# Pairing strands with LptA: a minibinder followed swap by swap

An exposed beta strand poses a double chemical problem. Its backbone amides and carbonyls need hydrogen-bond partners in register, while the side chains beside them need a surface that matches their shape and polarity. The target here, the lipopolysaccharide export system protein LptA from a gammaproteobacterium, presented such a site to a 78-residue minibinder.

Target sequence: MQRLTDIKTGLLLACWLLAAPAPSADEGQREPVTIEADSAVFDERQGQSTYTGHVVITQGGMQVRADEVTVYIEGEALKRIVARGEPVRFRQRREGEKEILGEARRLDYRADDEHLLLQDQAWLTQGGNRFSGQRIEYDMRQERVRAAQGKDGGQRVRVTIQPKSKSSPPVGE

Starting binder: SLRLITIRIYRDPDGRFYVVVNFRGITSVFDAARPLRVIVGRGVYEVTIRTLSPNRVRVRVRRLDTPNREVVYDEIFQ

This is the structural model for those sequences.
């Protein structure tokens, strides 16, 4: 089998290009995904890549910062991001919408339905509202917390609602 | 599926080299001093990029799935 030829054919190098980086590649995605990291493993057979060290993922207004990330790809479509860190940091900013910020020790993002799961010492803010607990499920399409849960054994979910025009008392800690 | 992995090496204004990899439509950026690993079929490959001078880099690909860990690609670029 011609595995060596495939590797050599797949390596296109330009060693002394521009003074400024050109990090984006137009691969037919509507919003390109760019990942910065210290190192990576690219697994063509499984359609995934694992990034380690100061990982930053950017797609449009979404950014994830973590210590280790696995990205799952079907064909050329991003399907899932799993991240770990102390903490993993999530930000989303869309034009005309409130900024979403979150942190946890683990993050699981599913691209097809834009479902975000934050686990382990998790918090998330949306337009001044703050949620915290052991697990937060956030629907990015509907811009709603779908579930927030404390760990078994007595941990509580804390919800703090920022008053805008009328008071909405915080849901307890 | 196509096993094309594109590796481009850029020099920033500070004179540091960094690496831009495209894999399945995802663009990744790395410090050139760090090795990368690629798995294709049963092969496991290590890609290393070393700065030889301000305008020259050496790219090596080594097999990791064999006992000899032989170098299967070794080129210098300017």
């Amino acid at each position: 089998m011609q595995r060596l030829t495939d590797i050599k054919t797949g390596l296109l190098l330009a060693c002394w290009l521009l003074a400024a980086p050109a990090p984006s590649a137009d691969e037919g995605q509507r919003e390109p995904v760019t990942i910065e990291a210290d190192s990576a493993v690219f697994d063509e057979r499984q359609g995934q890549s694992t990034y380690t060290g100061h990982v930053v993922i950017t797609q449009g207004g979404m950014q994830v910062r973590a210590d280790e990330v696995t990205v799952y790809i079907e064909g050329e479509a991003l399907k899932r991001i799993v991240a770990r860190g102390e903490p993993v940091r999530f930000r989303q900013r869309r034009e005309g919408e409130k900024e979403i910020l979150g942190e946890a020790r683990r993050l699981d993002y599913r691209a097809d339905d834009e479902h975000l799961l934050l686990q382990d010492q998790a918090w998330l803010t949306q337009g001044g509202n703050r949620f915290s607990g052991q697990r937060i499920e956030y629907d990015m399409r509907q811009e709603r917390v779908r579930a927030a849960q404390g760990k078994d054994g007595g941990q509580r979910v804390r919800v703090t609602i920022q008053p805008k025009s009328k008071s909405s008392p915080p849901v307890g800690e | 599926s196509l096993r094309l992995i594109t590796i481009r090496i850029y020099r920033d204004p500070d004179g540091r080299f960094y690496v831009v990899v495209n894999f399945r439509g995802i663009t990744s950026v790395f410090d050139a001093a760090r090795p990368l690993r690629v798995i294709v079929g049963r092969g496991v490959y290590e890609v290393t990029i070393r700065t030889l001078s301000p305008n020259r880099v050496r790219v090596r690909v080594r097999r990791l799935d064999t006992p000899n860990r032989e170098v299967v690609y070794d080129e210098i670029f300017q």

All structures and outcomes below were computed, and none was measured in the laboratory.

In the starting model, the binder's third strand paired with the target's backbone at Val33, Ile35 and Ala37, and its fourth strand paired at Ala40, Phe42 and Glu44. Binder Val21, Phe23, Phe30 and Val38 gathered around target Phe42, while binder Arg24 formed a salt bridge with target Glu44. Each new design was built on the best design so far and compared with it.

## 1. Binder positions 27 and 73

Swapping threonine 27 to isoleucine and tyrosine 73 to alanine left predicted binding essentially unchanged, and neither swap was kept. Position 27, in the third strand, still bonded to target Val33 and Ile35 through its backbone, which needs no side-chain hydroxyl. In the seventh strand, Ala73 gave up the tyrosine's contact with target Leu13 at no evident net cost.

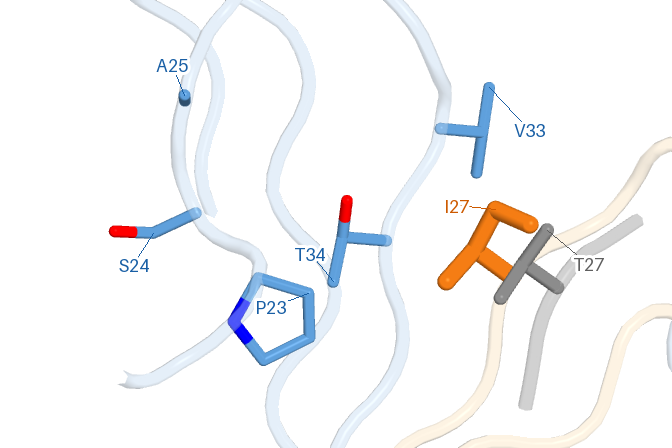
Threonine 27 to isoleucine near target Val33 and Thr34, with the old side chain gray, the new one orange and target residues blue. These views use one predicted model apiece and draw its polar contacts as dashes; the discussion ignores those that don't recur across predictions.

## 2. Binder positions 41 and 63

Glycine 41 to alanine, with arginine 63 to lysine, brought a large predicted loss. Loop position 41 only grazed the target, and position 63 had no lasting contact in either form. Nearby, however, binder Arg37 lost its backbone bonds to target Ala40 and Phe42. Glycine allows turns that alanine resists, so the added methyl may have disturbed the adjoining fourth strand.

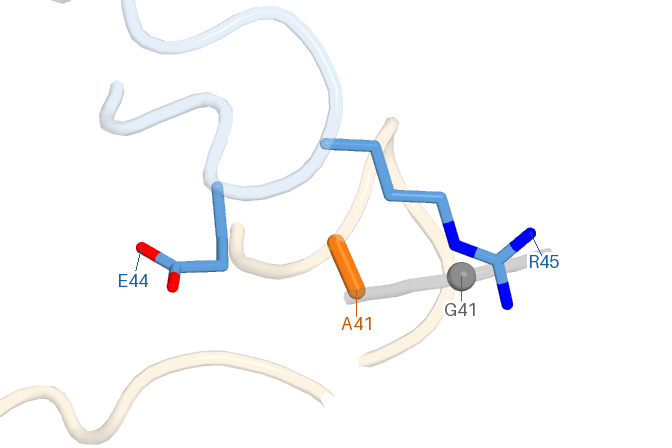
Glycine 41 to alanine beside target Glu44 and Arg45, with the old binder laid onto the new pose.

## 3. Binder positions 4, 10, 29 and 40

This design combined leucine 4 to arginine, tyrosine 10 to glutamate, valine 29 to isoleucine and valine 40 to serine. The result was a predicted gain, and all four swaps were carried forward. Ile29 retained the third strand's backbone bonds, and its longer side chain reached target Thr34. Arg4 gave up the leucine's contact with target Gly10, and the other two positions had little or no contact. As the binder shifted, its Pro35 gained a backbone hydrogen bond to target Ser39 and its Ile5 met target Phe42. No single swap could be credited.

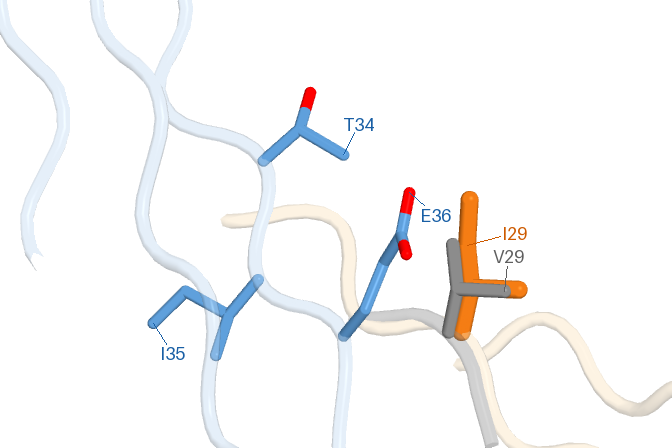
Valine 29 to isoleucine by target Thr34, Ile35 and Glu36, with the old binder laid onto the new pose.

## 4. Binder positions 31 and 40

Aspartate 31 to serine and serine 40 to aspartate yielded a predicted gain, making this the best design so far. Loop position 31 remained at the fringe of target Ala37. In the fourth strand, Ser40 had merely brushed target Arg45, whereas Asp40 rested against target Glu44. Two acidic residues are unlikely partners, so this contact did not readily explain the gain.

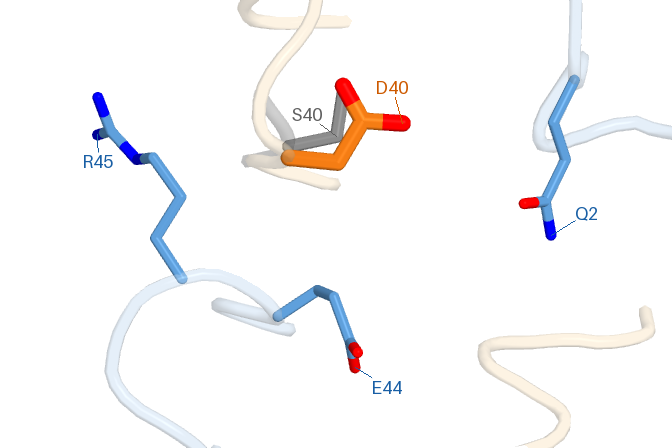
Serine 40 to aspartate near target Glu44 and Arg45, with the old binder laid onto the new pose.

## 5. Binder positions 2 and 5

With leucine 2 to proline and isoleucine 5 to valine, the prediction held level, and the pair was set aside. Position 2 was peripheral before and after. The shorter Val5, in the first strand, no longer reached target Phe42, suggesting that this particular contact was dispensable.

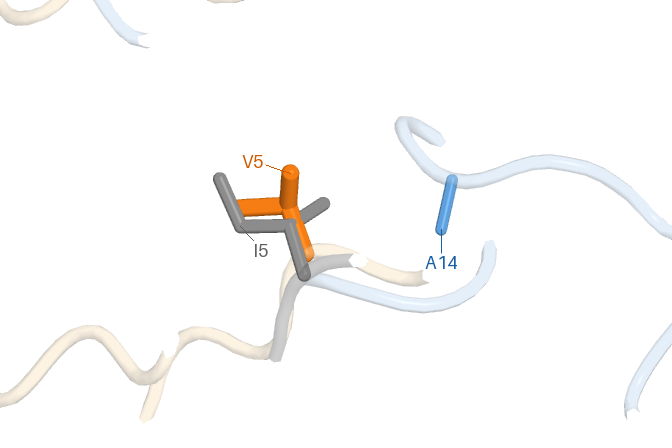
Isoleucine 5 to valine near target Ala14, with the old binder laid onto the new pose.

## 6. Binder positions 29 and 39

Isoleucine 29 to valine and isoleucine 39 to threonine together caused a large predicted loss. Val29 lost the contact with target Thr34 and the backbone bond to target Ala37. Thr39 kept the fourth strand's bonds to target Phe42 and Glu44, but no longer touched Val41 or Arg45. A smaller, more polar side chain plausibly covered that surface less well, although both paired strands had been altered at once.

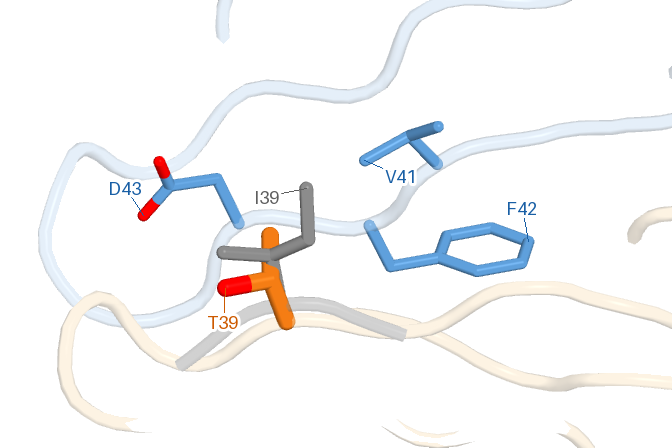
Isoleucine 39 to threonine by target Val41, Phe42 and Asp43, with the old binder laid onto the new pose.

## 7. Binder positions 36 and 39

Swapping leucine 36 to phenylalanine and isoleucine 39 to methionine led to a large predicted loss. Both lay in the fourth strand. Position 36 exchanged target Ser39 for Phe42, while Met39 kept its backbone bonds and its contacts with target Val41 and Asp43, losing Arg45. The new ring may have crowded the cluster around target Phe42, or flexible methionine may have supported the strand less well than beta-branched isoleucine.

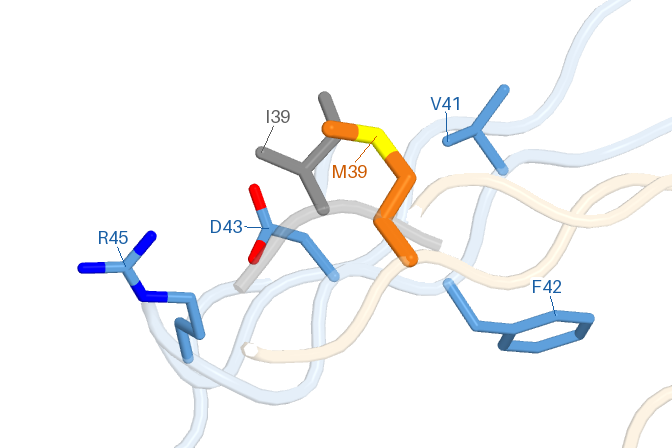
Isoleucine 39 to methionine among target Val41, Phe42, Asp43 and Arg45.

## 8. Binder positions 23 and 29

Phenylalanine 23 to tryptophan, paired with isoleucine 29 to threonine, made no clear predicted difference and was not adopted. In the second strand, Trp23 covered much the same target patch, including Phe42, Ser49 and Ile73, and added a hydrogen bond to Glu44. Thr29 left target Thr34 but stayed paired through its backbone. The patch apparently had room for a larger ring, though binder Ser28 lost its packing against target Phe42 and Tyr51.

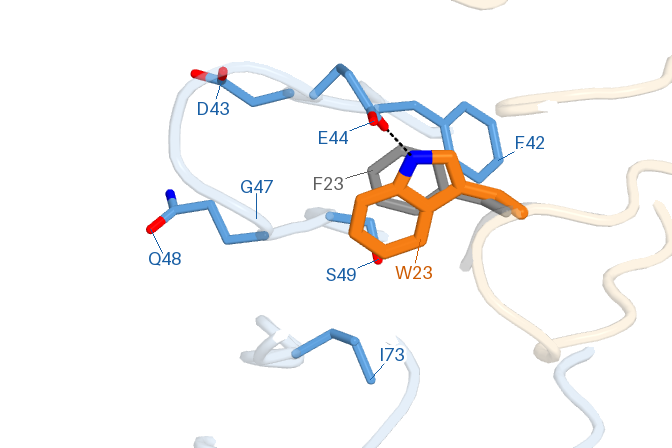
Phenylalanine 23 to tryptophan among target Phe42, Glu44, Gln48, Ser49 and Ile73.

## 9. Binder positions 23 and 30

Next came phenylalanine 23 to leucine and phenylalanine 30 to tyrosine. The predicted loss was large, and the binder could not be placed reliably. Both original rings had touched target Phe42, with Phe30 also lying against Ala40 and Tyr51. Leucine offers less flat surface, and tyrosine brings a hydroxyl that is costly to bury, so either could have unsettled this cluster.

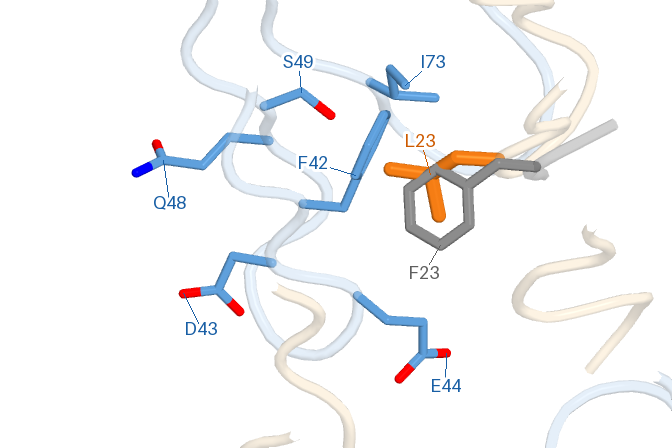
Phenylalanine 23 to leucine with target Phe42, Glu44, Ser49 and Ile73.

## 10. Binder positions 3, 10, 21 and 47

The swaps were arginine 3 to serine, glutamate 10 to serine, valine 21 to asparagine and valine 47 to arginine. A large predicted loss followed. Only position 21, in the second strand, had been in firm contact, and Asn21 still lay against target Phe42. A polar amide probably suited that ring poorly, though the charged Arg47 could also have disturbed the binder's own fold.

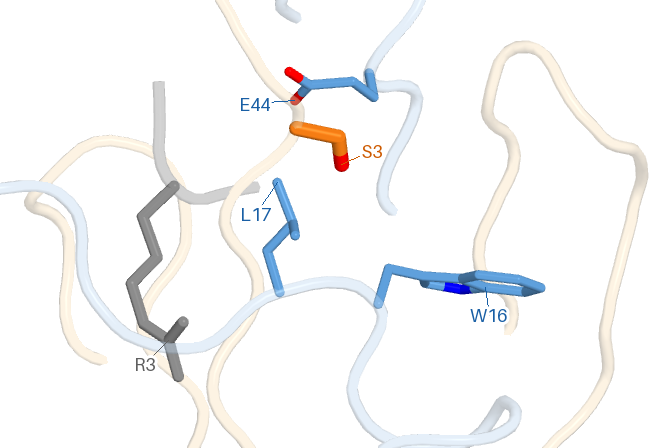
Arginine 3 to serine near target Trp16, Leu17 and Glu44, with the old binder laid onto the new pose.

## 11. Binder positions 4, 9, 42 and 72

Arginine 4 to glycine, isoleucine 9 to valine, arginine 42 to glutamate and valine 72 to alanine added up to a predicted loss. Arg4 had lain against target Glu44, which glycine scarcely reached. Val9 picked up target Cys15, and positions 42 and 72 stayed clear of the target. Removing two positive charges and adding a negative one may have been unfavorable opposite an acidic site.

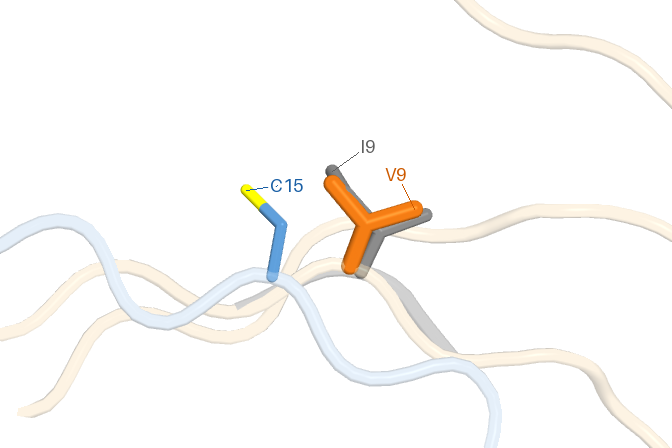
Isoleucine 9 to valine beside target Cys15, with the old binder laid onto the new pose.

## 12. Binder positions 2 and 49

Leucine 2 to proline, this time with isoleucine 49 to arginine, gave a predicted gain and became the best design so far. Neither Pro2, in the opening loop, nor Arg49, in the fifth strand, held any lasting contact with the target. The binder resettled, with its Ala32 meeting target Asp38 and its Ile29 leaving target Thr34. Added positive charge may have helped, but the contacts offered no direct explanation.

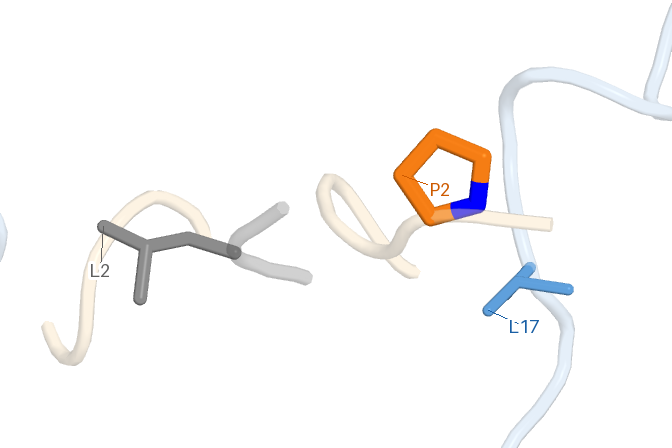
Leucine 2 to proline near target Leu17, with the old binder laid onto the new pose.

## 13. Binder positions 17, 23, 28 and 72

Phenylalanine 17 to tyrosine, phenylalanine 23 to asparagine, serine 28 to glycine and valine 72 to isoleucine produced a large predicted loss, leaving no trustworthy model of the complex. Positions 17 and 72 had been out of contact, so the other two were likelier causes. Asn23 removed the ring spanning target Phe42 and Ile73. Gly28 removed the hydroxyl available to target Tyr51 and probably loosened the third strand.

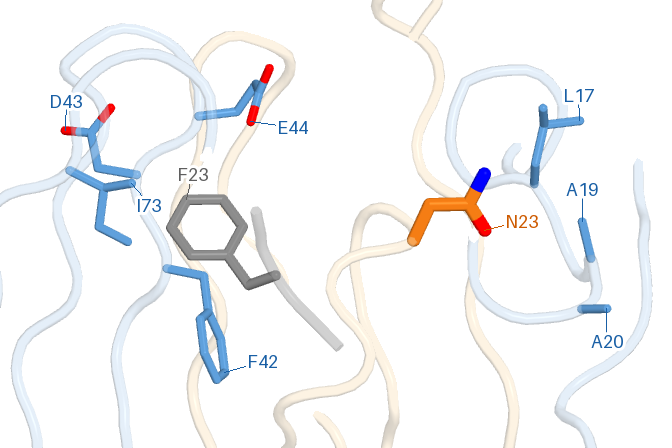
Phenylalanine 23 to asparagine near target Phe42, Glu44 and Ile73, with the variant laid onto the earlier design's pose.

## 14. Binder positions 21 and 27

From valine 21 to isoleucine and threonine 27 to serine came a predicted loss. Ile21 still touched target Phe42, and Ser27 kept its backbone bonds, but binder Ile39 slipped off target Val41. The larger Ile21 may have strained a snug fit. Alternatively, position 27 may have needed the strand-favoring beta branch that threonine and the earlier isoleucine shared.

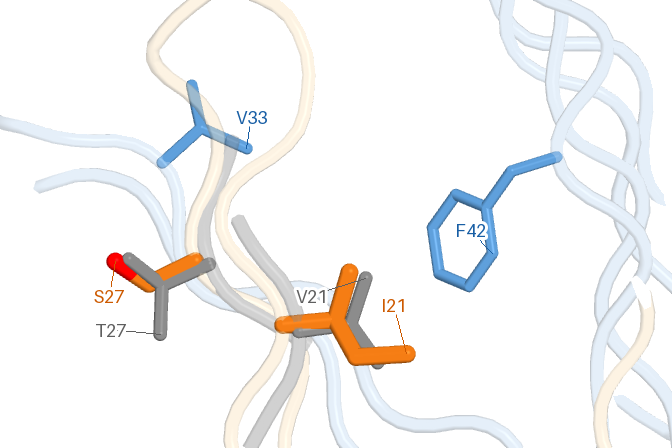
Threonine 27 to serine and valine 21 to isoleucine, with target Val33 and Phe42.

## 15. Binder positions 24 and 39

Swapping arginine 24 to asparagine and isoleucine 39 to threonine resulted in a large predicted loss. From its loop, Arg24 had bonded to the target's backbone at Glu44 and Gly75, besides forming the salt bridge with Glu44. Short, neutral Asn24 made none of these bonds. Thr39 again lost target Val41, and binder Asp40 now lay close to the like charge of target Glu44, a probable source of repulsion.

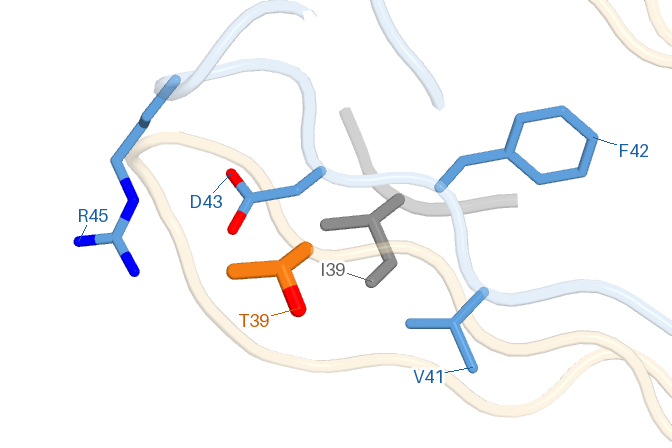
Isoleucine 39 to threonine among target Val41, Phe42, Asp43 and Arg45.

## 16. Binder positions 17 and 29

Phenylalanine 17 to tryptophan with isoleucine 29 to threonine registered neither a predicted gain nor a loss, and was not retained. Position 17 remained off the interface. Thr29 preserved the bonds to target Ile35 and Ala37, again suggesting that backbone pairing mattered more there than side-chain polarity.

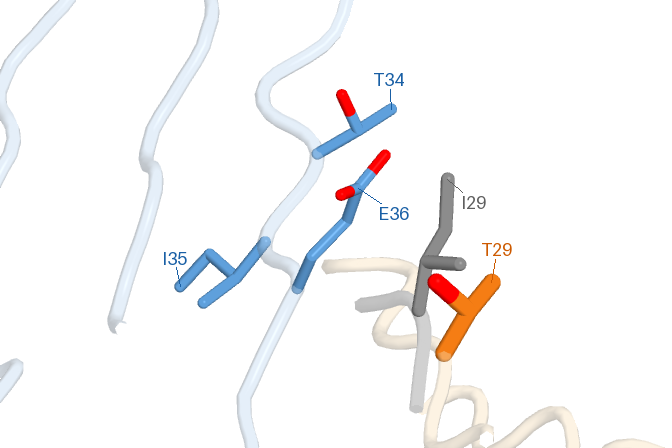
Isoleucine 29 to threonine beside target Thr34, Ile35 and Glu36.

## What the target wanted from a binder

Design 12 was the best overall, a large predicted gain over the start, with a confidently modelled interface. It carried Pro2, Arg4, Glu10, Ile29, Ser31, Asp40 and Arg49.

Final binder: SPRRITIRIERDPDGRFYVVVNFRGITSIFSAARPLRVIDGRGVYEVTRRTLSPNRVRVRVRRLDTPNREVVYDEIFQ

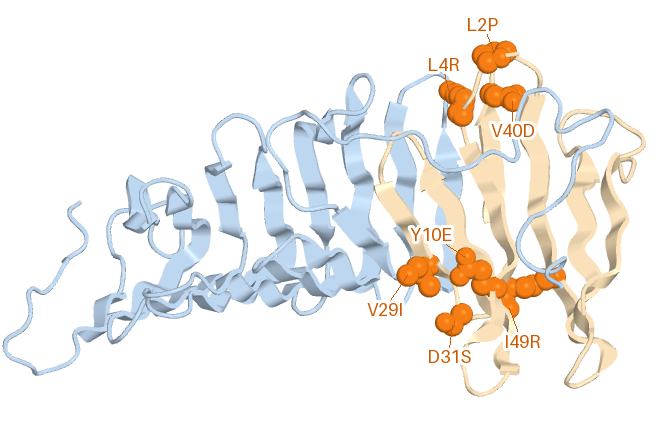
The whole final complex, with the target pale blue, the binder pale orange and side chains that differ from the start as orange spheres.

The predictions favored two paired strands, with binder positions 27 and 29 along target Val33 to Ala37, and positions 37 and 39 along target Ala40 to Glu44. Beta-branched side chains suited 27 and 29, whether polar or not, while isoleucine was favored at 39, with glycine in the loop at 41.

Between those strands, the models favored a nonpolar cluster around target Phe42, built from phenylalanine or tryptophan at binder position 23, phenylalanine at 30 and valine at 21. Binder Ser28 supplied a hydrogen bond to target Tyr51, and binder Arg24 and Arg34 met target Glu44 and Asp38. The final model also placed target Trp16 among binder Ile5, Ile7, Val38, Tyr45, Val47 and Val61, though contacts with that target loop varied between designs.

Because swaps always came in groups, the warnings remained inferences. The predictions argued against removing the ring at binder position 23, adding polar groups beside target Phe42, replacing binder Ile39 or Gly41, and stripping away the arginines that faced this acidic site.